# Tuning a minibinder against a bacterial ASCH domain

The target is a bacterial ASCH domain-containing protein, and the sequence used here may be just one domain of it. The binding site spans strands, loops and helices and is rich in positive charge: the target's Arg7, Arg29 and Arg52 sit on strands, Arg9 in a loop, and Lys34 and Lys101 in helices.

Target sequence: MKKIVVRFRAINKDTFRAIHDGVKTVETRAATSKYKSILAGDILVFVCGADRFERMIECVQYFADIPAMLAVISIERIMPGLKTLAEAEKVYHSFPGYKEKIKQFGIVAFELASI

Starting binder: MDKKLREEYIDIFLYILKEKYGITVEDLKKPSPELKKNYDKLLSDAYEYAYALEDEAKKKGIEAPAFDEEEFEEAFNSYPPLKKLLKELKQ

A model of the two together, with the target as the first chain:
Amino acid sequence: MKKIVVRFRAINKDTFRAIHDGVKTVETRAATSKYKSILAGDILVFVCGADRFERMIECVQYFADIPAMLAVISIERIMPGLKTLAEAEKVYHSFPGYKEKIKQFGIVAFELASI
Amino acid sequence: MDKKLREEYIDIFLYILKEKYGITVEDLKKPSPELKKNYDKLLSDAYEYAYALEDEAKKKGIEAPAFDEEEFEEAFNSYPPLKKLLKELKQ
């Protein structure tokens, strides 16, 4: 069992809260080396400022790109309130360097255990 | 990671250490229980400051570093004065 810290900027506090409240049930990251060895049963440690909490990972899925992921996982589980691939891509590409990271490494989805 | 960018990440971290917490590099070598307890908050402050610098530079039209949280983490994990603190946080 490993613990992996995932950090959120203050500007993204609403997303952090959505995970905390069980509204967002899937966390995603570009599948860089930090995330490649993560298995079901491992723990994600979510941190935003001074706030932190843990969630166990129930399922790990890898996708080549955002369209492939959204063909399998509902956008509502990943980005509550968004409806379209274009909206999701805009959000991912707004993160520094993420368009290139996803293109290079693909994307990993972590299905989180219920509260 | 570019050496210049690594140094910039460390400079931001050291700035926050000193200015917000009164912590010197020497204090890192003998980390207090309070430093260990507050480390996540200190890192978050460093990230927020770096992003604020980037945002301010972009608003003014000047060249800004492309700060990345994984690169921040890598820079800190490989910074020798933090070695003891990071080892003790794992325990």
């Amino acid at each position: 069992m490993k613990k992996i810290v995932v950090r959120f900027r203050a500007i993204n506090k609403d997303t952090f809260r959505a995970i905390h409240d069980g509204v967002k049930t899937v966390e995603t990251r570009a599948a860089t080396s930090k995330y490649k060895s993560i298995l079901a049963g491992d723990i994600l440690v979510f941190v935003c400022g001074a706030d932190r909490f843990e969630r166990m990972i129930e399922c790990v899925q890898y996708f080549a790109d955002i369209p492939a992921m959204l063909a399998v996982i509902s956008i509502e589980r990943i980005m509550p309130g968004l409806k379209t691939l274009a909206e999701a891509e805009k959000v991912y590409h707004s993160f520094p360097g993420y368009k290139e990271k996803i293109k290079q490494f693909g994307i990993v989805a972590f299905e989180l255990a219920s509260i | 990671m570019d050496k210049k960018l690594r140094e910039e990440y460390i400079d931001i971290f050291l700035y926050i250490l000193k200015e917000k917490y009164g912590i010197t590099v020497e204090d890192l070598k003998k980390p207090s229980p309070e430093l260990k307890k507050n480390y996540d908050k200190l890192l978050s402050d460093a990230y927020e400051y770096a992003y604020a610098l980037e945002d301010e530079a972009k608003k003014k039209g000047i060249e800004a570093p492309a700060f990345d949280e994984e690169e921040f983490e890598e820079a800190f994990n490989s910074y020798p004065p933090l070695k003891k603190l990071l080892k003790e946080l794992k325990q």

The binder is a 91-residue miniprotein that meets this site mainly through its third and fourth helices. Each candidate mutates the working design, meaning the best one so far, and is compared with it. Nothing here has been made or measured, so all structures and binding outcomes are computed.

1. Q: The binder's Ala66 sits in the loop between helices 3 and 4, with no steady target contact. Does A66P weaken the interaction? A: No, the predicted interaction tightens, and A66P enters the working design. Pro66 packs against the target's Pro96 and Gly97, and the binder's Glu54 also reaches Pro96. The ring probably stiffens the loop while offering a compact nonpolar surface. The gain comes despite two lost salt bridges, from binder Glu69 to target Arg29 and from binder Glu73 to target Arg7.

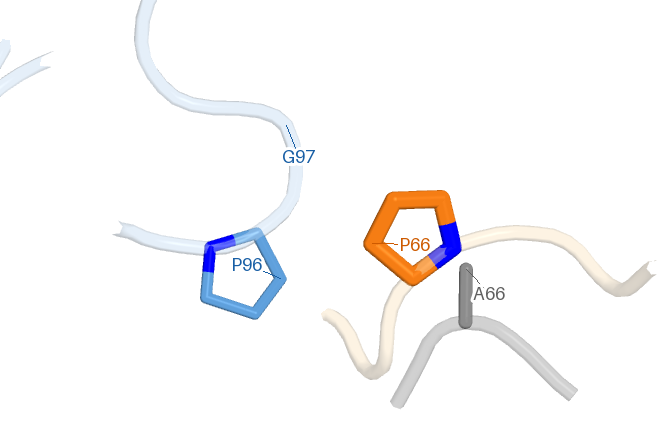
A66P beside the target's Pro96 and Gly97, with the old side chain gray, the new one orange and target residues blue. Dashes in these pictures mark polar contacts in a single prediction; the text goes by what most predictions agree on, which may be fewer bonds.

2. Q: Glu73, on binder helix 4, forms a salt bridge with the target's Lys34. Could E73R cost the binder some of its grip? A: Yes, the predicted grip loosens sharply. The complex cannot be modelled reliably, but the charge reversal is the likely cause, since it sets arginine opposite lysine. Glu73 stays.

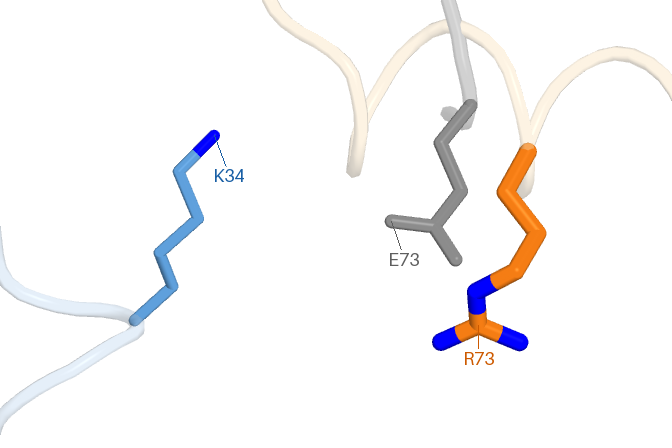
E73R with the target's Lys34.

3. Q: The binder's Pro66 now rests on the target's Pro96 and Gly97. Any binding penalty from P66E? A: Yes, a predicted penalty, so proline stays. The candidate's placement is uncertain. Glutamate might seem a natural choice for a basic target, but this particular patch is uncharged, and a flexible acid presumably cannot replace the ring's shape and stiffness.

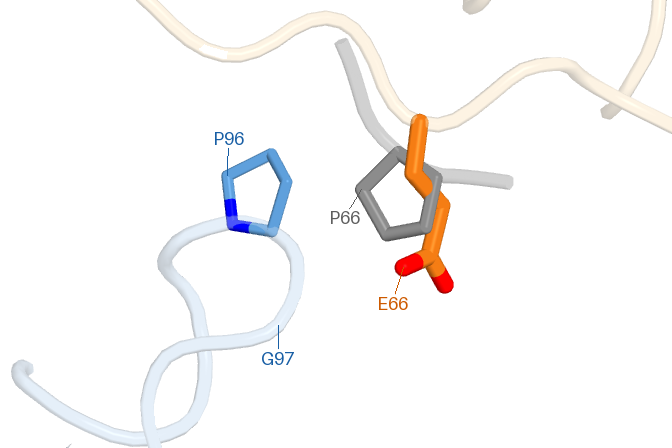
P66E with the target's Pro96 and Gly97.

4. Q: The binder's Tyr47, on helix 3, packs against target Arg7. On helix 4, Glu69 grazes target Arg29, while Glu70 hydrogen-bonds to target Thr32 and lies against both it and Lys34. Any binding benefit from Y47Q/E69D/E70Q? A: None. The set is a large predicted liability and is dropped. No dependable binding arrangement emerges. Losing an aromatic ring, shortening one acid and neutralizing another could each hurt, and their effects cannot be separated.

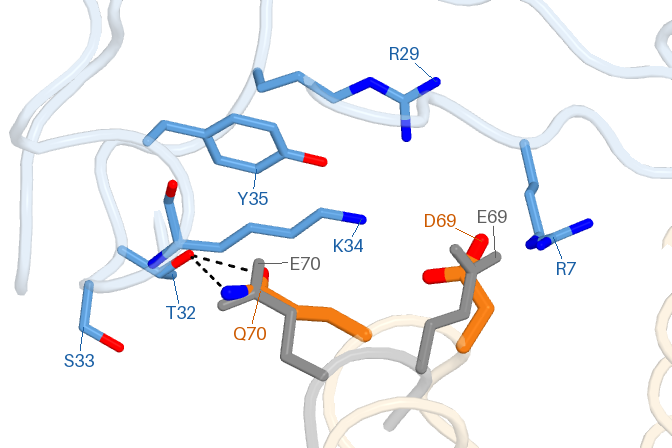
E70Q and E69D near the target's Arg7, Arg29, Thr32 and Lys34.

5. Q: Binder Tyr47 leans on target Arg7, Glu69 only brushes target Arg29, and Glu73 pairs with target Lys34. Does Y47E/E69L/E73Q bind more strongly than the working design? A: No, predicted binding is much weaker, and the set is discarded. Its position on the target is unresolved. Helix 4 gives up two negative charges, and an acid at position 47 apparently does not compensate. Both candidates that remove Tyr47 fare poorly, though neither tests it alone.

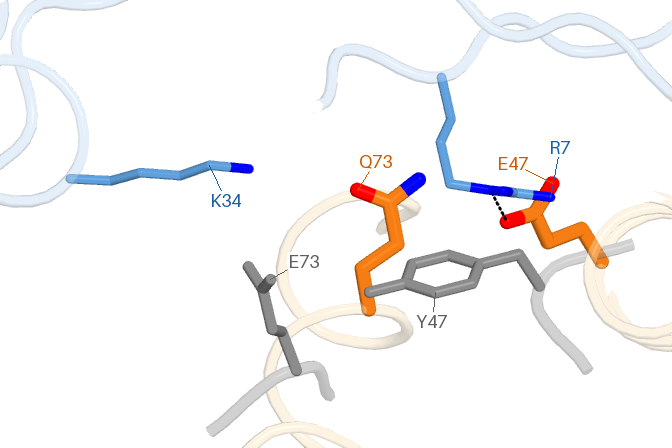
E73Q and Y47E with the target's Arg7 and Lys34.

6. Q: The binder's Glu70 hydrogen-bonds to target Thr32 and packs beside target Lys34. With E70K, would the complex be more or less stable? A: Far less stable, by prediction, so Glu70 remains. There is no trustworthy model of the new contacts. Lysine cannot accept a hydrogen bond as a carboxylate does, and it probably repels the target's Lys34 too.

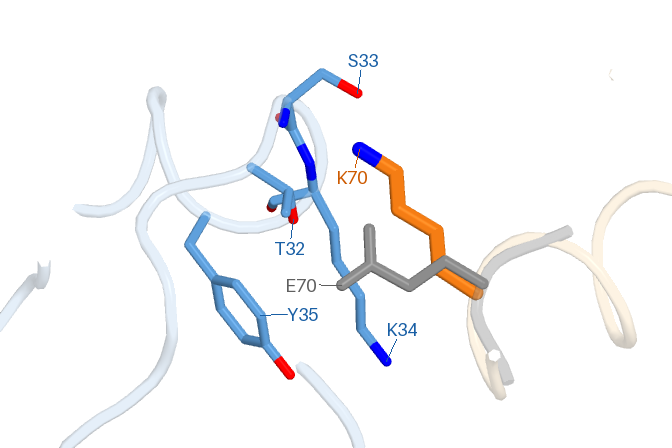
E70K laid onto the earlier design's pose, with the target's Thr32, Ser33, Lys34 and Tyr35.

7. Q: The binder's loop residue Gly61 has no steady target contact, Pro66 sits on target Pro96 and Gly97, and Glu70 engages target Thr32 and Lys34. Does G61K/P66E/E70D weaken the interaction? A: Yes, it is predicted to, and the set is left behind. The docking is again uncertain. P66E already hurts on its own, so this says little about G61K or about whether the shorter aspartate can serve at position 70.

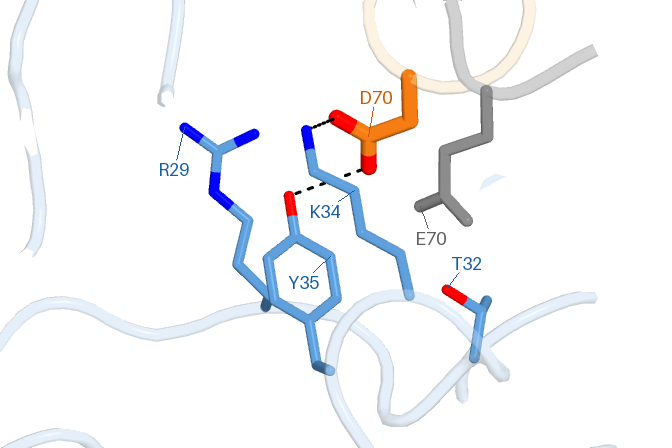
E70D with the target's Arg29, Thr32, Lys34 and Tyr35.

8. Q: Glu48, on binder helix 3, lightly touches the target's Phe8, Arg9 and Ala10. Could E48R cost the binder some grip? A: Yes, a great deal of predicted grip, so Glu48 is kept. No convincing bound structure appears. Even a light contact can be sensitive to charge, and a bulky, positive arginine is probably unwelcome so near the target's Arg9.

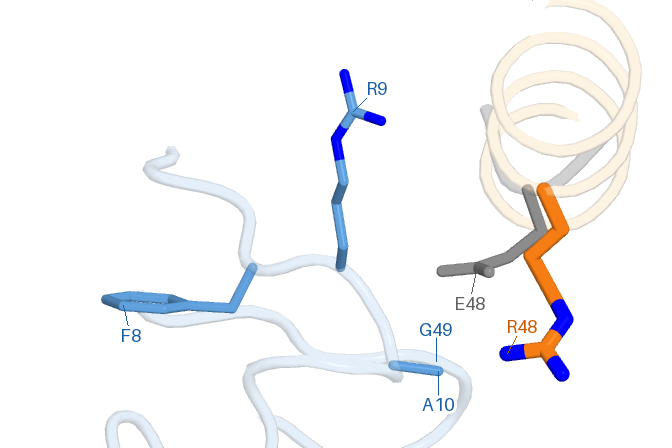
E48R laid onto the earlier design's pose, with the target's Phe8, Arg9, Ala10 and Gly49.

9. Q: Binder Glu48 skims target Phe8, Arg9 and Ala10, Tyr51 on the same helix packs on target Arg9, and Glu70 meets target Thr32 and Lys34. Any binding penalty from E48I/Y51V/E70N? A: Yes, a heavy predicted penalty, and none of these carries forward. The binder cannot be placed with confidence. Two acids and an aromatic ring disappear together, and the β-branched isoleucine and valine suit helices poorly, so several causes are plausible.

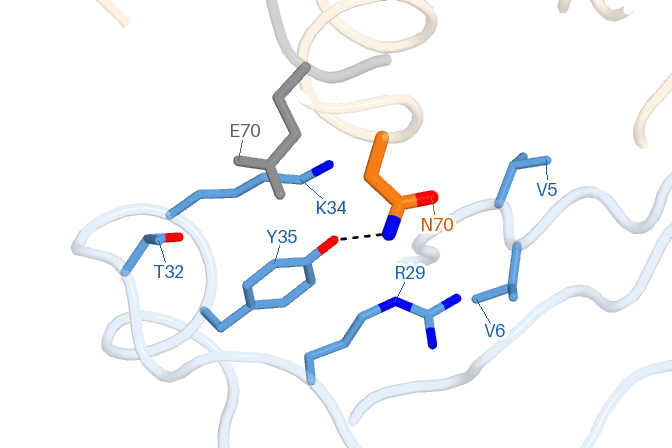
E70N with the target's Arg29, Thr32, Lys34 and Tyr35.

10. Q: On binder helix 3, Asp40 forms a salt bridge with target Arg52 and Tyr51 rests on target Arg9, while the loop residue Glu63 has no steady partner. Any binding benefit from D40E/Y51W/E63K? A: Yes, a predicted benefit, and all three join the working design. Glu40 pairs with both Arg7 and Arg52 of the target, Trp51 covers the target's Phe8 as well as Arg9, and Lys63 makes no lasting contact. A longer acid and a broader ring plausibly extend existing interactions, though no single mutation can claim the credit.

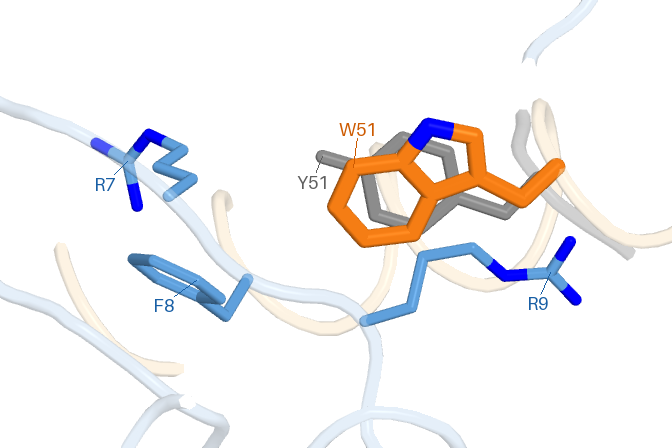
Y51W with the target's Arg7, Phe8 and Arg9.

11. Q: Asp55, on binder helix 3, makes a salt bridge with target Arg9. Does D55R bring stronger binding than the working design has? A: No, predicted binding falls steeply, and Asp55 stays. Arg55 finds no steady partner. The binder's Glu54 and Glu69 pair with target Arg9 instead, while its Ser44 stops packing on target Gly49. The substitute bridges apparently do not make up for reversing the charge here.

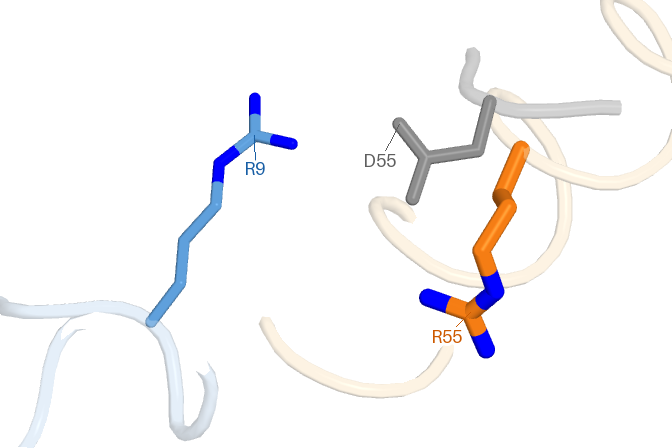
D55R with the target's Arg9.

12. Q: Along binder helix 3, Leu43 packs on target Arg7, Asp55 pairs with target Arg9, and Lys58 has no regular contact. With L43K/D55N/K58Q, would the complex be more or less stable? A: Much less stable in the prediction, so the set is rejected. The bound geometry is unclear. Lys43 would put positive charge beside target Arg7, and Asn55 cannot form a salt bridge; either could contribute.

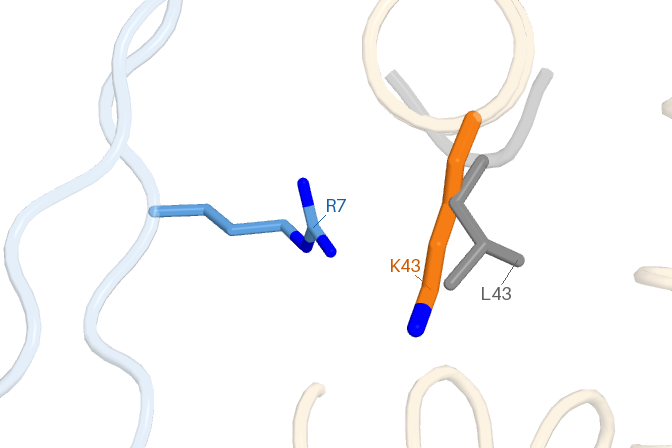
L43K with the target's Arg7.

13. Q: Binder Glu70 now has a salt bridge to target Lys101, alongside its contacts with target Thr32 and Lys34. Does E70F weaken the interaction? A: Yes, the modelled interaction weakens greatly, and Glu70 is retained. Phe70 packs on target Tyr98 and the binder shifts. Its Glu54 gains target Arg9 and its Glu71 touches target Lys101, but Ser44 and Glu48 lose their hydrogen bonds to the target backbone at Gly49 and Ala10. The acid at position 70 seems to help hold the whole binder in register.

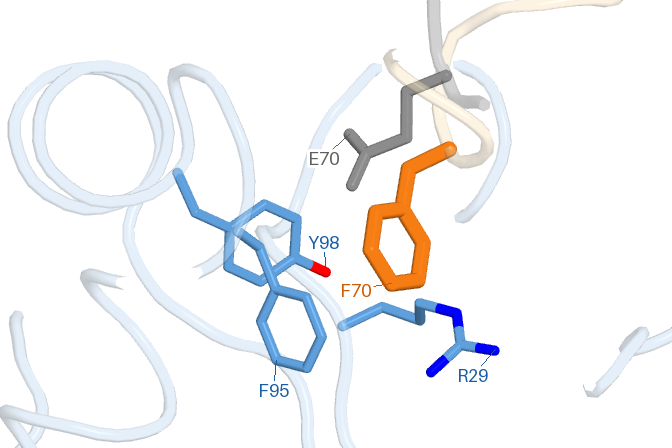
E70F, with the old binder laid onto the new pose, near the target's Arg29, Phe95 and Tyr98.

14. Q: Lys83, on binder helix 5, has no steady contact with the target. Could K83Q cost the binder some grip? A: No, the predicted grip tightens, and K83Q is adopted. Gln83 does not engage the target either, so contacts do not explain the gain. Shedding a positive charge may help against such a basic site.

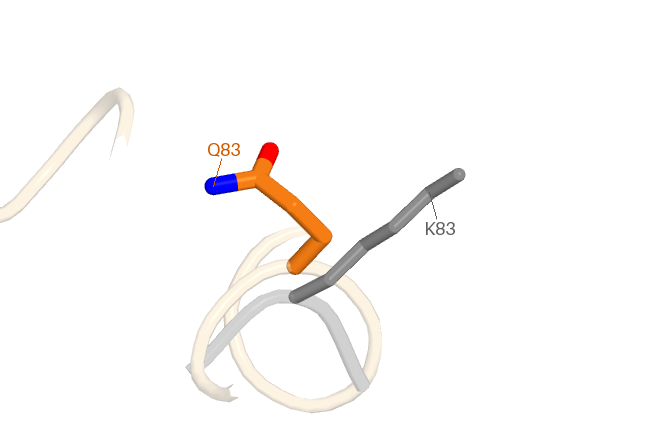
K83Q, with no target residue close enough to be drawn.

15. Q: Glu88, also on binder helix 5, makes no lasting target contact. Any binding penalty from E88K? A: Yes, a large predicted penalty, so Glu88 stays. Lys88 is likewise out of contact, leaving no direct explanation. Overall charge could matter, although the same kind of swap, E63K, is part of an accepted set.

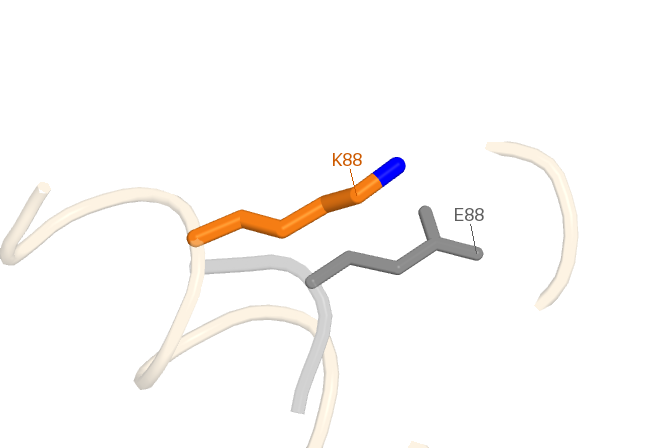
E88K, with no target residue near enough to show.

16. Q: The binder's Ile23 and Ala64 lie in loops and Phe76 lies on helix 4, none in steady contact with the target. Any binding benefit from I23Y/A64G/F76I? A: Yes, a predicted benefit, and the working design takes all three. The new residues also stay off the target, but binder Lys41 regains its packing on target Ala50, and binder Glu69 its salt bridge to target Arg29. A subtle adjustment of the binder's fold may be responsible, with each mutation's share unknown.

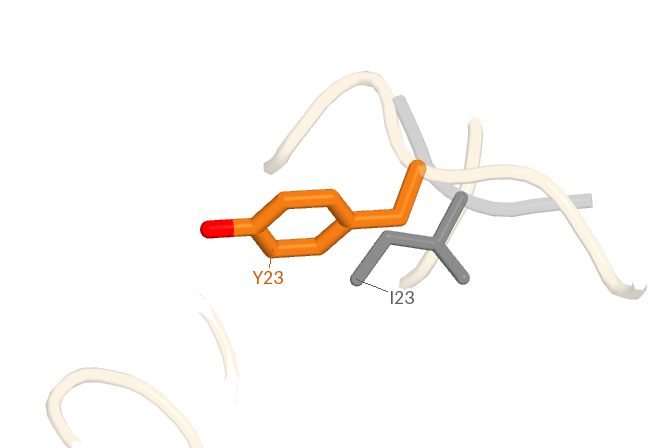
I23Y, with no target residue within drawing range.

17. Q: Asp68, in the binder loop before helix 4, forms a salt bridge with target Lys101. Does D68L bind more strongly than the working design? A: No, predicted binding weakens, and Asp68 remains. Leu68 packs on target Phe105, and the binder's Trp51, Glu54 and Asp55 pick up the target's Arg7, Lys101 and Pro96, respectively. However, binder Pro66 leaves target Pro96 and Gly97, and binder Glu40 loses its bridge to target Arg7. The new hydrophobic contact seems not to repay this rearrangement.

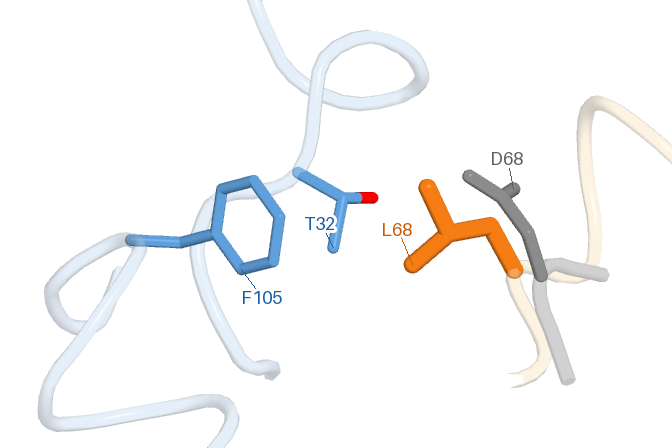
D68L, with the old binder laid onto the new pose, near the target's Thr32 and Phe105.

18. Q: Binder Glu69 currently forms a salt bridge with target Arg29. With E69I, would the complex be more or less stable? A: Far less stable, as computed, so Glu69 is kept. Ile69 has no steady contact, and binder Lys41 and Glu54 lose their packing on target Ala50 and Pro96. Since A66P improves the prediction while losing this same bridge, the cost probably also reflects the missing charge or wider loosening.

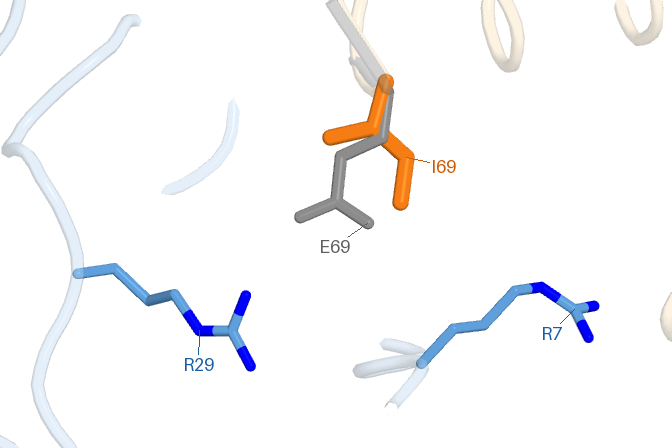
E69I with the target's Arg7 and Arg29.

The best design overall is candidate 16, which carries I23Y/D40E/Y51W/E63K/A64G/A66P/F76I/K83Q. It is predicted to bind far better than the starting binder, with a confidently modelled interface.

Final binder: MDKKLREEYIDIFLYILKEKYGYTVEDLKKPSPELKKNYEKLLSDAYEYAWALEDEAKKKGIKGPPFDEEEFEEAINSYPPLQKLLKELKQ

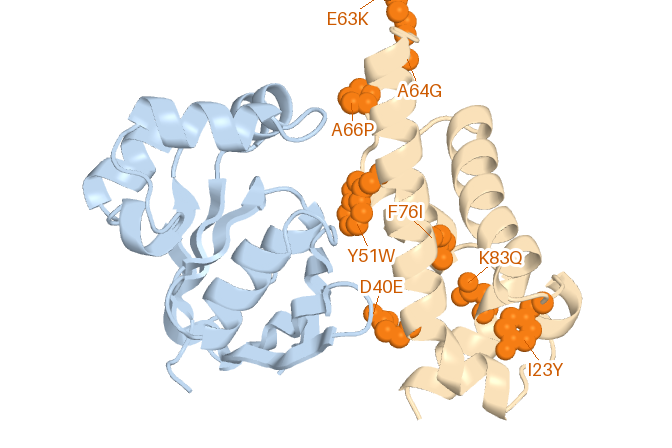
The final complex, with the target pale blue, the binder pale orange and the side chains that differ from the start as orange spheres.

So what does this target want? The predictions favor acids facing its arginines and lysines. Binder Glu40 pairs with target Arg7, Asp55 with target Arg9, Asp68 with target Lys101, Glu69 with target Arg29, and Glu73 with target Lys34. Glu70 hydrogen-bonds to target Thr32 and also pairs with target Lys101, and every candidate that replaces it does worse.

The predictions also favor close packing among those charges. Binder Leu43 and Tyr47 lie against target Arg7, Trp51 covers target Phe8 and Arg9, and Pro66 fits target Pro96 and Gly97. Binder Ser44 and Glu48 add hydrogen bonds to the target backbone at Gly49 and Ala10. The case for proline at 66 rests on single mutations, whereas the preferences at 40, 43, 47 and 51 are inferred from contacts and combined changes.

The changes to avoid, on these predictions, are positive residues at binder positions 48, 55, 70 and 73, hydrophobic replacements for the acids at 68, 69 and 70, and glutamate at 66. Positions outside the interface deserve care too: on helix 5, the predictions favor glutamine over lysine at 83 and glutamate over lysine at 88.